Scientist: How does a nanobody grip a mostly helical surface where greasy side chains lie among arginines and asparagines? The target is a bacterial histidine-containing phosphotransfer (HPt) domain protein.

Target sequence: MTLDDLIAFGANVDEGLSRCMNNETFYLRLVESLKGEKGFESLQTAIAAGDLDAAFEAAHALKGVLGNLSITPLYEPVSEITELLRVKQDANYPALVDAIMLKWNEFLAL

Starting nanobody: EVQLVESGGGLVQTGGSLRLSCTASGSLSSFFSMGWYRQVPGTQYELVAGISNKGITDYEDSVKGRFTISRDNAKNTLYLQMNSLKPEDTGMYYCAGVEPGSTDISWGQGTQVTVSS

The two are predicted to dock like this:
């Protein structure tokens, strides 16, 4: 993938580069490695099982990884579901996860 | 707030080896990314090697296969092993790091590496 692909996806590339010591190759290598992340599958499985504690742990870990790389279109909905899960607020978790997974599949195709 | 201190620079012959060390005043494991920059006099800083908190590494093309970045969390130390040194590797080498949630780079004061013909 390229920086232009990430910009078009909606990532805050300037911020992400800063977190990777202003080095494009290093940033892109770390972002490419994100495609191997298993936390999205874990979140989906936990929500399908109704296990809100496991869902929170998966979402919270994902939020950290996404924030470090400034992948804003994934970070924002993952941050939202993390806060809902933190307090176990009544919400349509399957719909929230479905929206996250659609965006994740778009990222995987970059 | 976190301070980085480099050591291990010096004068070495072409083909020789040096090992640079960088220690942190806080825990090294708290950095999201760390790396070694160098500056050849009168030129831009360039990232020579980087390492993420998950151990993913990247190297500038001219040092790939000769330099190895690593960290030892027990000793709270980041290393750069430099083998097969060339005069073109001469420069000031800086340890650098970025904490989670920050966009500011923490820099060391640098250590000089001089490679003689």
């Amino acid at each position: 993938m390229t920086l232009d692909d990430l910009i078009a996806f909606g990532a805050n590339v300037d911020e992400g580069l800063s977190r990777c010591m202003n080095n494009e190759t290093f940033y892109l290598r770390l972002v490419e490695s994100l495609k191997g992340e298993k936390g999205f599958e874990s979140l989906q499985t936990a929500i399908a099982a109704g296990d809100l504690d496991a869902a929170f742990e998966a979402a919270h870990a994902l939020k950290g990884v996404l924030g470090n790389l400034s992948i804003t279109p994934l970070y924002e909905p993952v941050s939202e579901i993390t806060e809902l899960l933190r307090v176990k607020q009544d919400a349509n978790y399957p719909a929230l996860v479905d929206a996250i997974m659609l965006k994740w599949n778009e990222f995987l195709a970059l | 707030e976190v301070q980085l201190v480099e050591s291990g620079g010096g004068l070495v012959q072409t083909g020789g080896s040096l090992r640079l060390s960088c220690t942190a005043s806080g825990s090294l494991s708290s950095f999201f990314s760390m790396g070694w920059y160098r500056q050849v006099p009168g030129t831009q800083y360039e990232l020579v090697a980087g390492i993420s908190n998950k151990g993913i590494t990247d190297y500038e093309d001219s040092v790939k296969g000769r330099f190895t970045i690593s960290r030892d969390n027990a000793k709270n130390t980041l290393y750069l092993q430099m083998n097969s040194l060339k005069p073109e590797d001469t420069g000031m080498y800086y340890c650098a790091g970025v904490e989670p949630g920050s966009t500011d780079i923490s820099w060391g004061q640098g250590t000089q590496v001089t490679v003689s013909s």

Colleague: It has to cover the greasy patches without stranding their polar neighbours. All structures and outcomes here are computed predictions, not measurements. Numbering runs sequentially along each chain, not by an antibody scheme.

Scientist: What happens in the opening round, with F32W/T103Y?

Colleague: The binder's Phe32, in CDR1, rests against target Arg19, Leu30 and Asn68, and its Thr103, in CDR3, against Glu15, Ser18 and Arg19. Predicted affinity decreases sharply, and no reliable binding arrangement emerges. The larger rings may crowd the interface, but neither can be blamed alone.

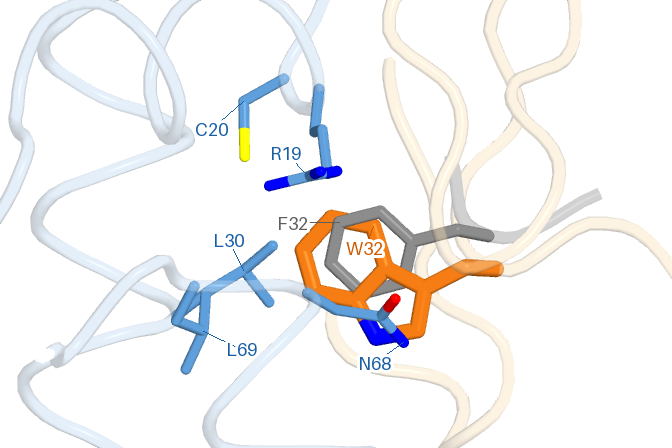
F32W near target Arg19, Leu30 and Asn68, with the old side chain gray, the new one orange and target residues blue. Here and below, any dashes link polar atoms that lie close in one sampled model; the discussion ignores those that don't recur across predictions.

Scientist: And S102T, in CDR3?

Colleague: Ser102 only grazes target Arg19. The design ranks about the same. Threonine is equally peripheral, so its extra methyl probably has little to cover.

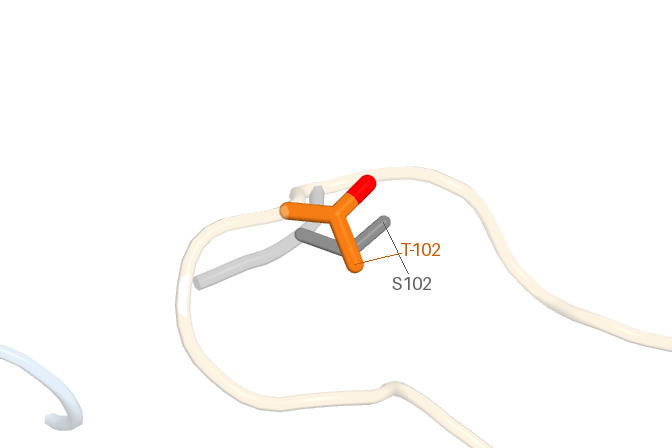
S102T, with no target residue close enough to draw.

Scientist: What about I105V, further along that loop?

Colleague: Ile105 lies against target Met21. Predicted affinity is essentially unchanged. Valine still reaches the methionine, suggesting that a slightly shorter hydrophobic side chain suffices.

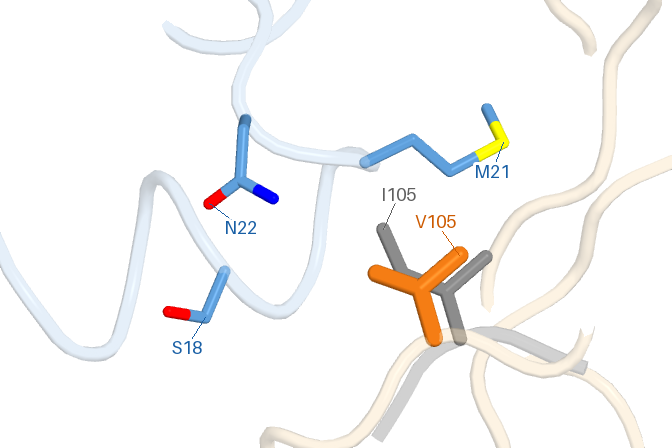
I105V beside target Ser18, Met21 and Asn22.

Scientist: What does G101M do?

Colleague: Gly101, in CDR3, brushes target Arg19 and Asn68. The design ranks far better and becomes the running best. Met101 packs against Gly67 and Asn68 and makes backbone hydrogen bonds to Arg19 and Asn68, while binder Ser102 gains one to Arg19. The new side chain probably fills vacant space and settles the loop, outweighing contacts that binder Thr103 loses.

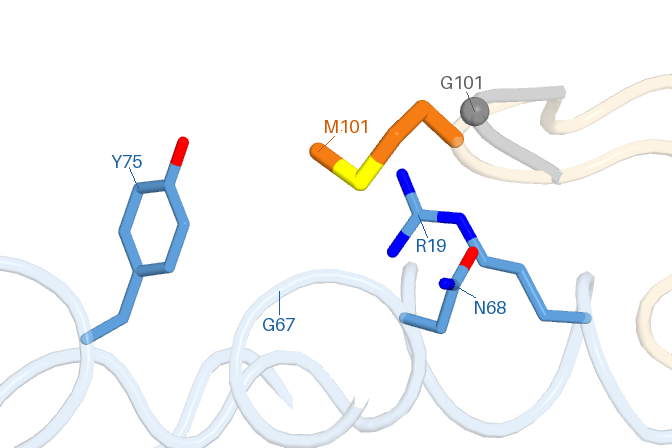
G101M among target Arg19, Gly67, Asn68 and Tyr75.

Scientist: On that background, how does G35A fare?

Colleague: Gly35, in CDR1, has only slight contact with target Met21. Predicted affinity decreases steeply. Alanine does pack against Met21, but the binder's framework Leu47 loses Met21 and Phe26, and its Asp58 stops packing against Arg29. Even a methyl seems to push these surfaces apart.

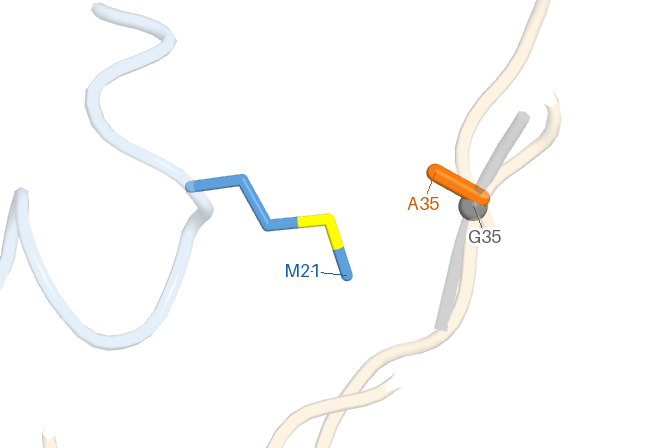
G35A next to target Met21.

Scientist: What comes of S33V/M34L/K54R?

Colleague: In CDR1, Ser33 hydrogen-bonds to the target's Arg19 backbone and touches Phe26, while Met34 skims Met21 and Phe26. In CDR2, Lys54 forms a salt bridge with target Glu37. The trio ranks better and is carried forward. Val33 trades the hydrogen bond for packing on Met21 alongside Phe26, Leu34 stays marginal, and Arg54 keeps the bridge. Better hydrophobic coverage is a plausible reason, though no edit is isolated.

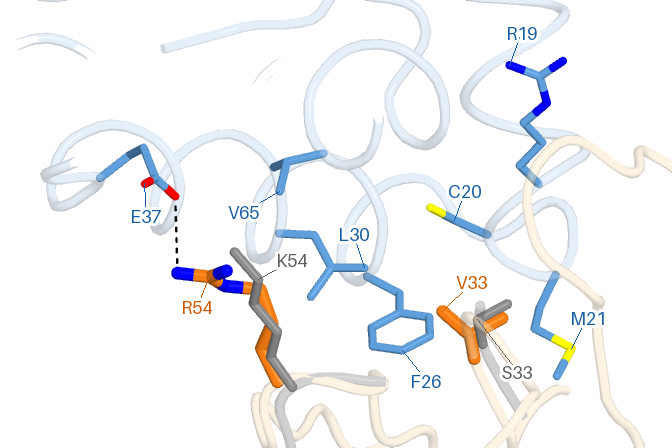
S33V and K54R, with target residues including Met21, Phe26 and Glu37.

Scientist: How about S102G?

Colleague: Ser102 is again just within reach of target Arg19. The ranking holds level, so serine stays. Glycine makes a backbone hydrogen bond to Arg19, but with no evident benefit.

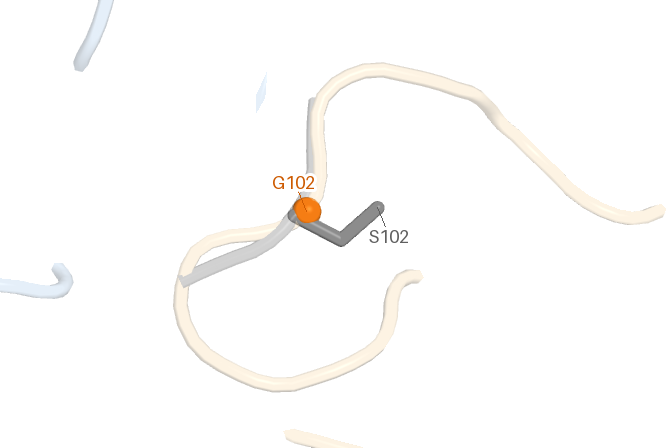
S102G, with no target residue near enough to show.

Scientist: And F32W/R54S/S102P together?

Colleague: Phe32 now contacts target Arg19, Cys20, Asn68 and Leu69, Arg54 pairs with Glu37, and Ser102 grazes Arg19. This ranks far worse. Trp32 still packs and hydrogen-bonds to the Arg19 backbone, but Ser54 and Pro102 make no lasting contact, and binder Met101 loses its backbone hydrogen bonds. The missing salt bridge and a rearranged CDR3 could both contribute.

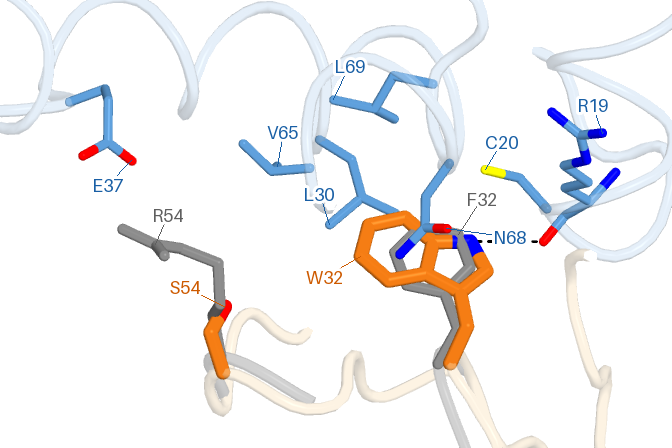
F32W and R54S, with target residues including Arg19, Leu30, Glu37 and Asn68.

Scientist: What follows from F32S/G97W?

Colleague: Phe32 has those same partners, and Gly97, at the base of CDR3, lightly touches target Met21. Predicted affinity decreases greatly, and the complex has no trustworthy geometry. Serine may leave a hollow, and tryptophan may not fit beside Met21.

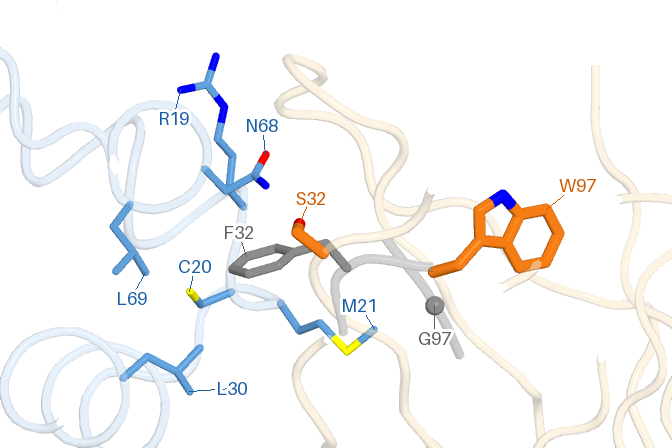
F32S and G97W, with target residues including Arg19, Met21 and Asn68.

Scientist: Does D104T change anything?

Colleague: Asp104, in CDR3, has no persistent contact with the target. Predicted affinity stays about where it was. Threonine finds no partner either, so the charge appears unimportant here.

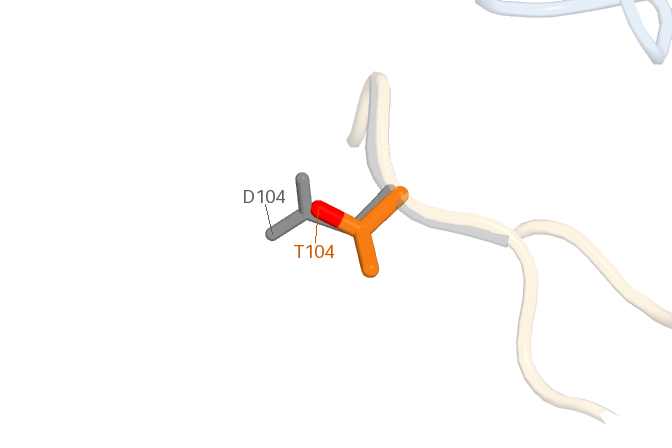
D104T, with no target residue within drawing range.

Scientist: Where does V98T lead?

Colleague: Val98, in CDR3, sits against target Arg19 and Met21. The design ranks worse. Threonine keeps Arg19 but loses Met21. The two side chains are similar in shape, so the likely cost is a hydroxyl where the methionine favors a methyl.

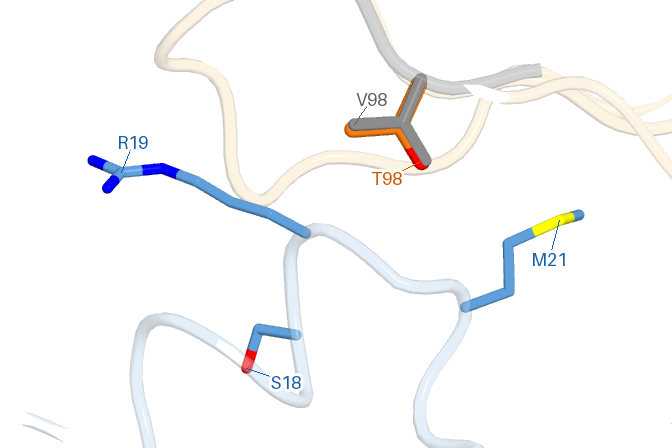
V98T near target Ser18, Arg19 and Met21.

Scientist: What about V33A/P100G/I105S?

Colleague: Val33 covers target Met21 and Phe26, Pro100 in CDR3 brushes Asn68, and Ile105 meets Met21. There is a large decrease in predicted affinity. Ala33 retains only Phe26, Gly100 remains marginal, and Ser105 loses steady contact. Uncovering Met21 probably hurts, and glycine may also loosen the loop.

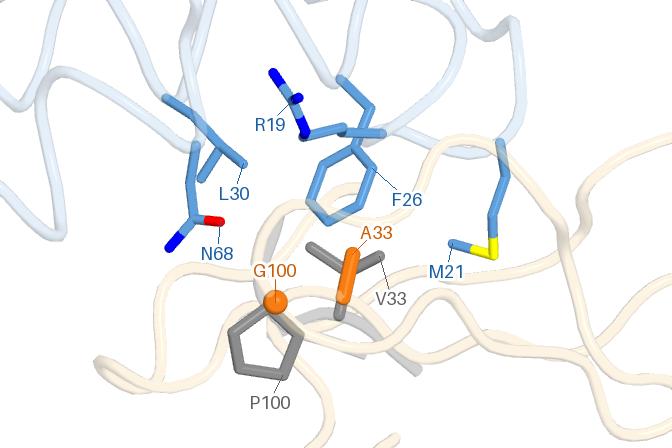
V33A and P100G, with target residues including Met21, Phe26 and Asn68.

Scientist: And V98S?

Colleague: The starting point is again Val98 on target Arg19 and Met21. Serine ranks far worse. It hydrogen-bonds to the Arg19 backbone but loses Met21, and binder Met101 stops packing on Arg19 and Asn68. Taken with threonine, this suggests that hydrophobic bulk matters more here than an added hydrogen bond.

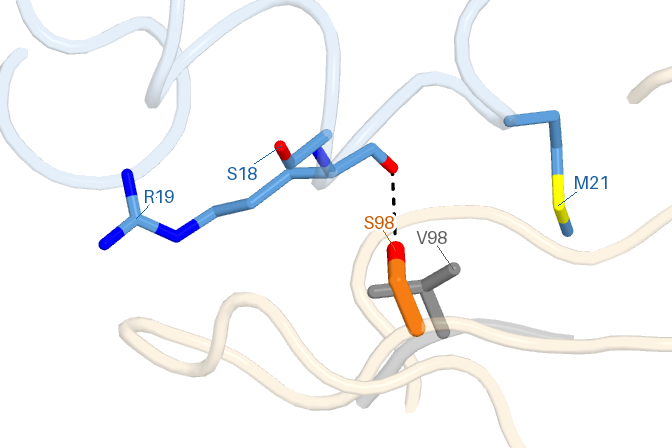
V98S beside target Ser18, Arg19 and Met21.

Scientist: How does F32N/S52L turn out?

Colleague: Phe32 lies among target Arg19, Cys20, Asn68 and Leu69, and Ser52, in CDR2, against Leu30. Predicted affinity decreases markedly, with no dependable structure to inspect. Losing the ring or crowding Leu30 could each explain it.

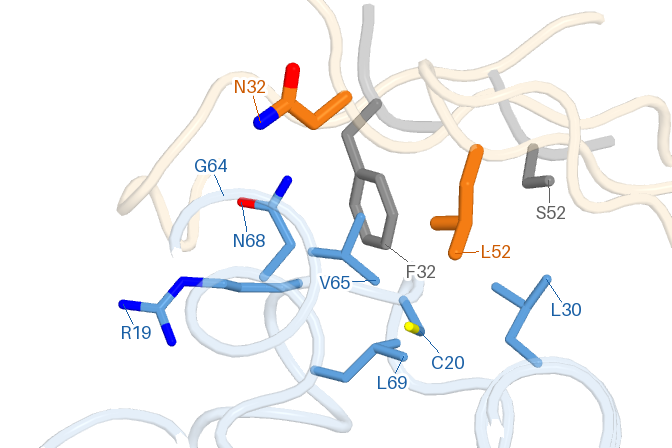
F32N and S52L, with target residues including Arg19, Leu30 and Asn68.

Scientist: What does D58E/G97P bring?

Colleague: Asp58, in CDR2, packs against target Thr25, Phe26 and Arg29, hydrogen-bonds to the Phe26 backbone and forms a salt bridge with Arg29. Gly97 skims Met21. The pair ranks far worse. Glu58 keeps the bridge, but Pro97 makes no stable contact, and binder Val33 and Tyr37 both lose Met21. Proline may distort the base of CDR3, though glutamate could share the blame.

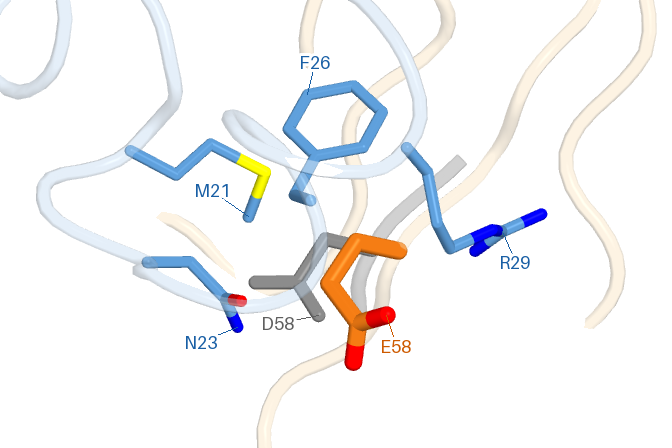
D58E, with the old binder laid onto the new pose, near target Met21, Asn23, Phe26 and Arg29.

Scientist: And D58Y/G97S at the same positions?

Colleague: As before, Asp58 engages target Thr25, Phe26 and Arg29, and Gly97 is at the edge of Met21. Predicted affinity increases, making this the running best. Tyr58 gives up the salt bridge, hydrogen-bonds to Asn23 and packs against Asn23, Thr25 and Phe26. Ser97 hardly touches Met21, and binder Phe32 regains Leu30. A ring with a polar tip plausibly suits this mixed surface, although serine's share is unknown.

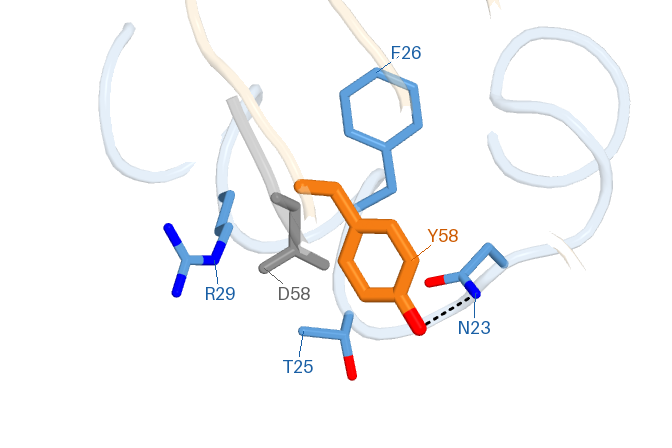
D58Y among target Asn23, Thr25, Phe26 and Arg29.

Scientist: What does D104T do on this background?

Colleague: Asp104 still has no regular partner on the target. The ranking scarcely moves, and aspartate stays. Threonine again makes no steady contact, consistent with a position outside the interface.

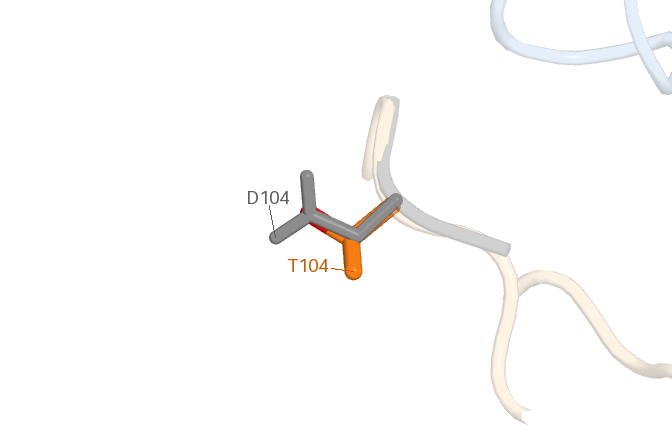
D104T, with no target residue close enough to appear.

Scientist: How does F32Q/V33I/S52R fare?

Colleague: Phe32 contacts target Arg19, Cys20, Leu30 and Asn68, Val33 covers Met21 and Phe26, and Ser52 meets Leu30. The design ranks far worse, and its placement on the target is too uncertain to read. A lost ring and added bulk nearby are possible causes, but cannot be separated.

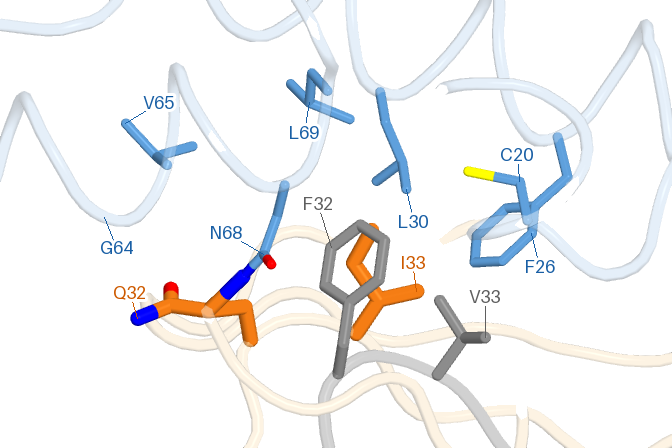
V33I and F32Q, with target residues including Cys20, Phe26, Leu30 and Asn68.

Scientist: Which design is best overall?

Colleague: The one carrying S33V/M34L/K54R/D58Y/G97S/G101M. It ranks far better than the start, with a confidently predicted interface.

Final nanobody: EVQLVESGGGLVQTGGSLRLSCTASGSLSSFFVLGWYRQVPGTQYELVAGISNRGITYYEDSVKGRFTISRDNAKNTLYLQMNSLKPEDTGMYYCASVEPMSTDISWGQGTQVTVSS

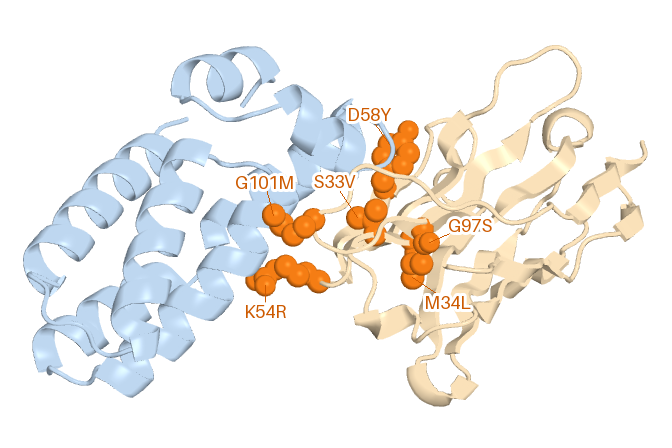
The final complex, with the target pale blue, the binder pale orange and side chains that differ from the start as orange spheres.

Scientist: So what does this target want from a binder?

Colleague: The predictions favor close hydrophobic cover for target Met21, supplied by binder Val33, Tyr37, Leu47, Val98 and Ile105, with valine also acceptable at 105. They favor methionine at binder position 101, packing near target Gly67 and Asn68 while its backbone bonds to Arg19 and Asn68, which is the clearest single gain. With less certainty, they favor tyrosine at binder 58 against target Asn23 and Phe26, and a positive side chain at 54 facing Glu37.

They also favor keeping binder Phe32 and a small residue at 52, since every design replacing either ranks far worse, though always with other edits present. Avoid polar side chains at binder 98 and even alanine in place of Gly35, and be wary of tryptophan or proline at 97. Binder positions 102 and 104 appear to offer little.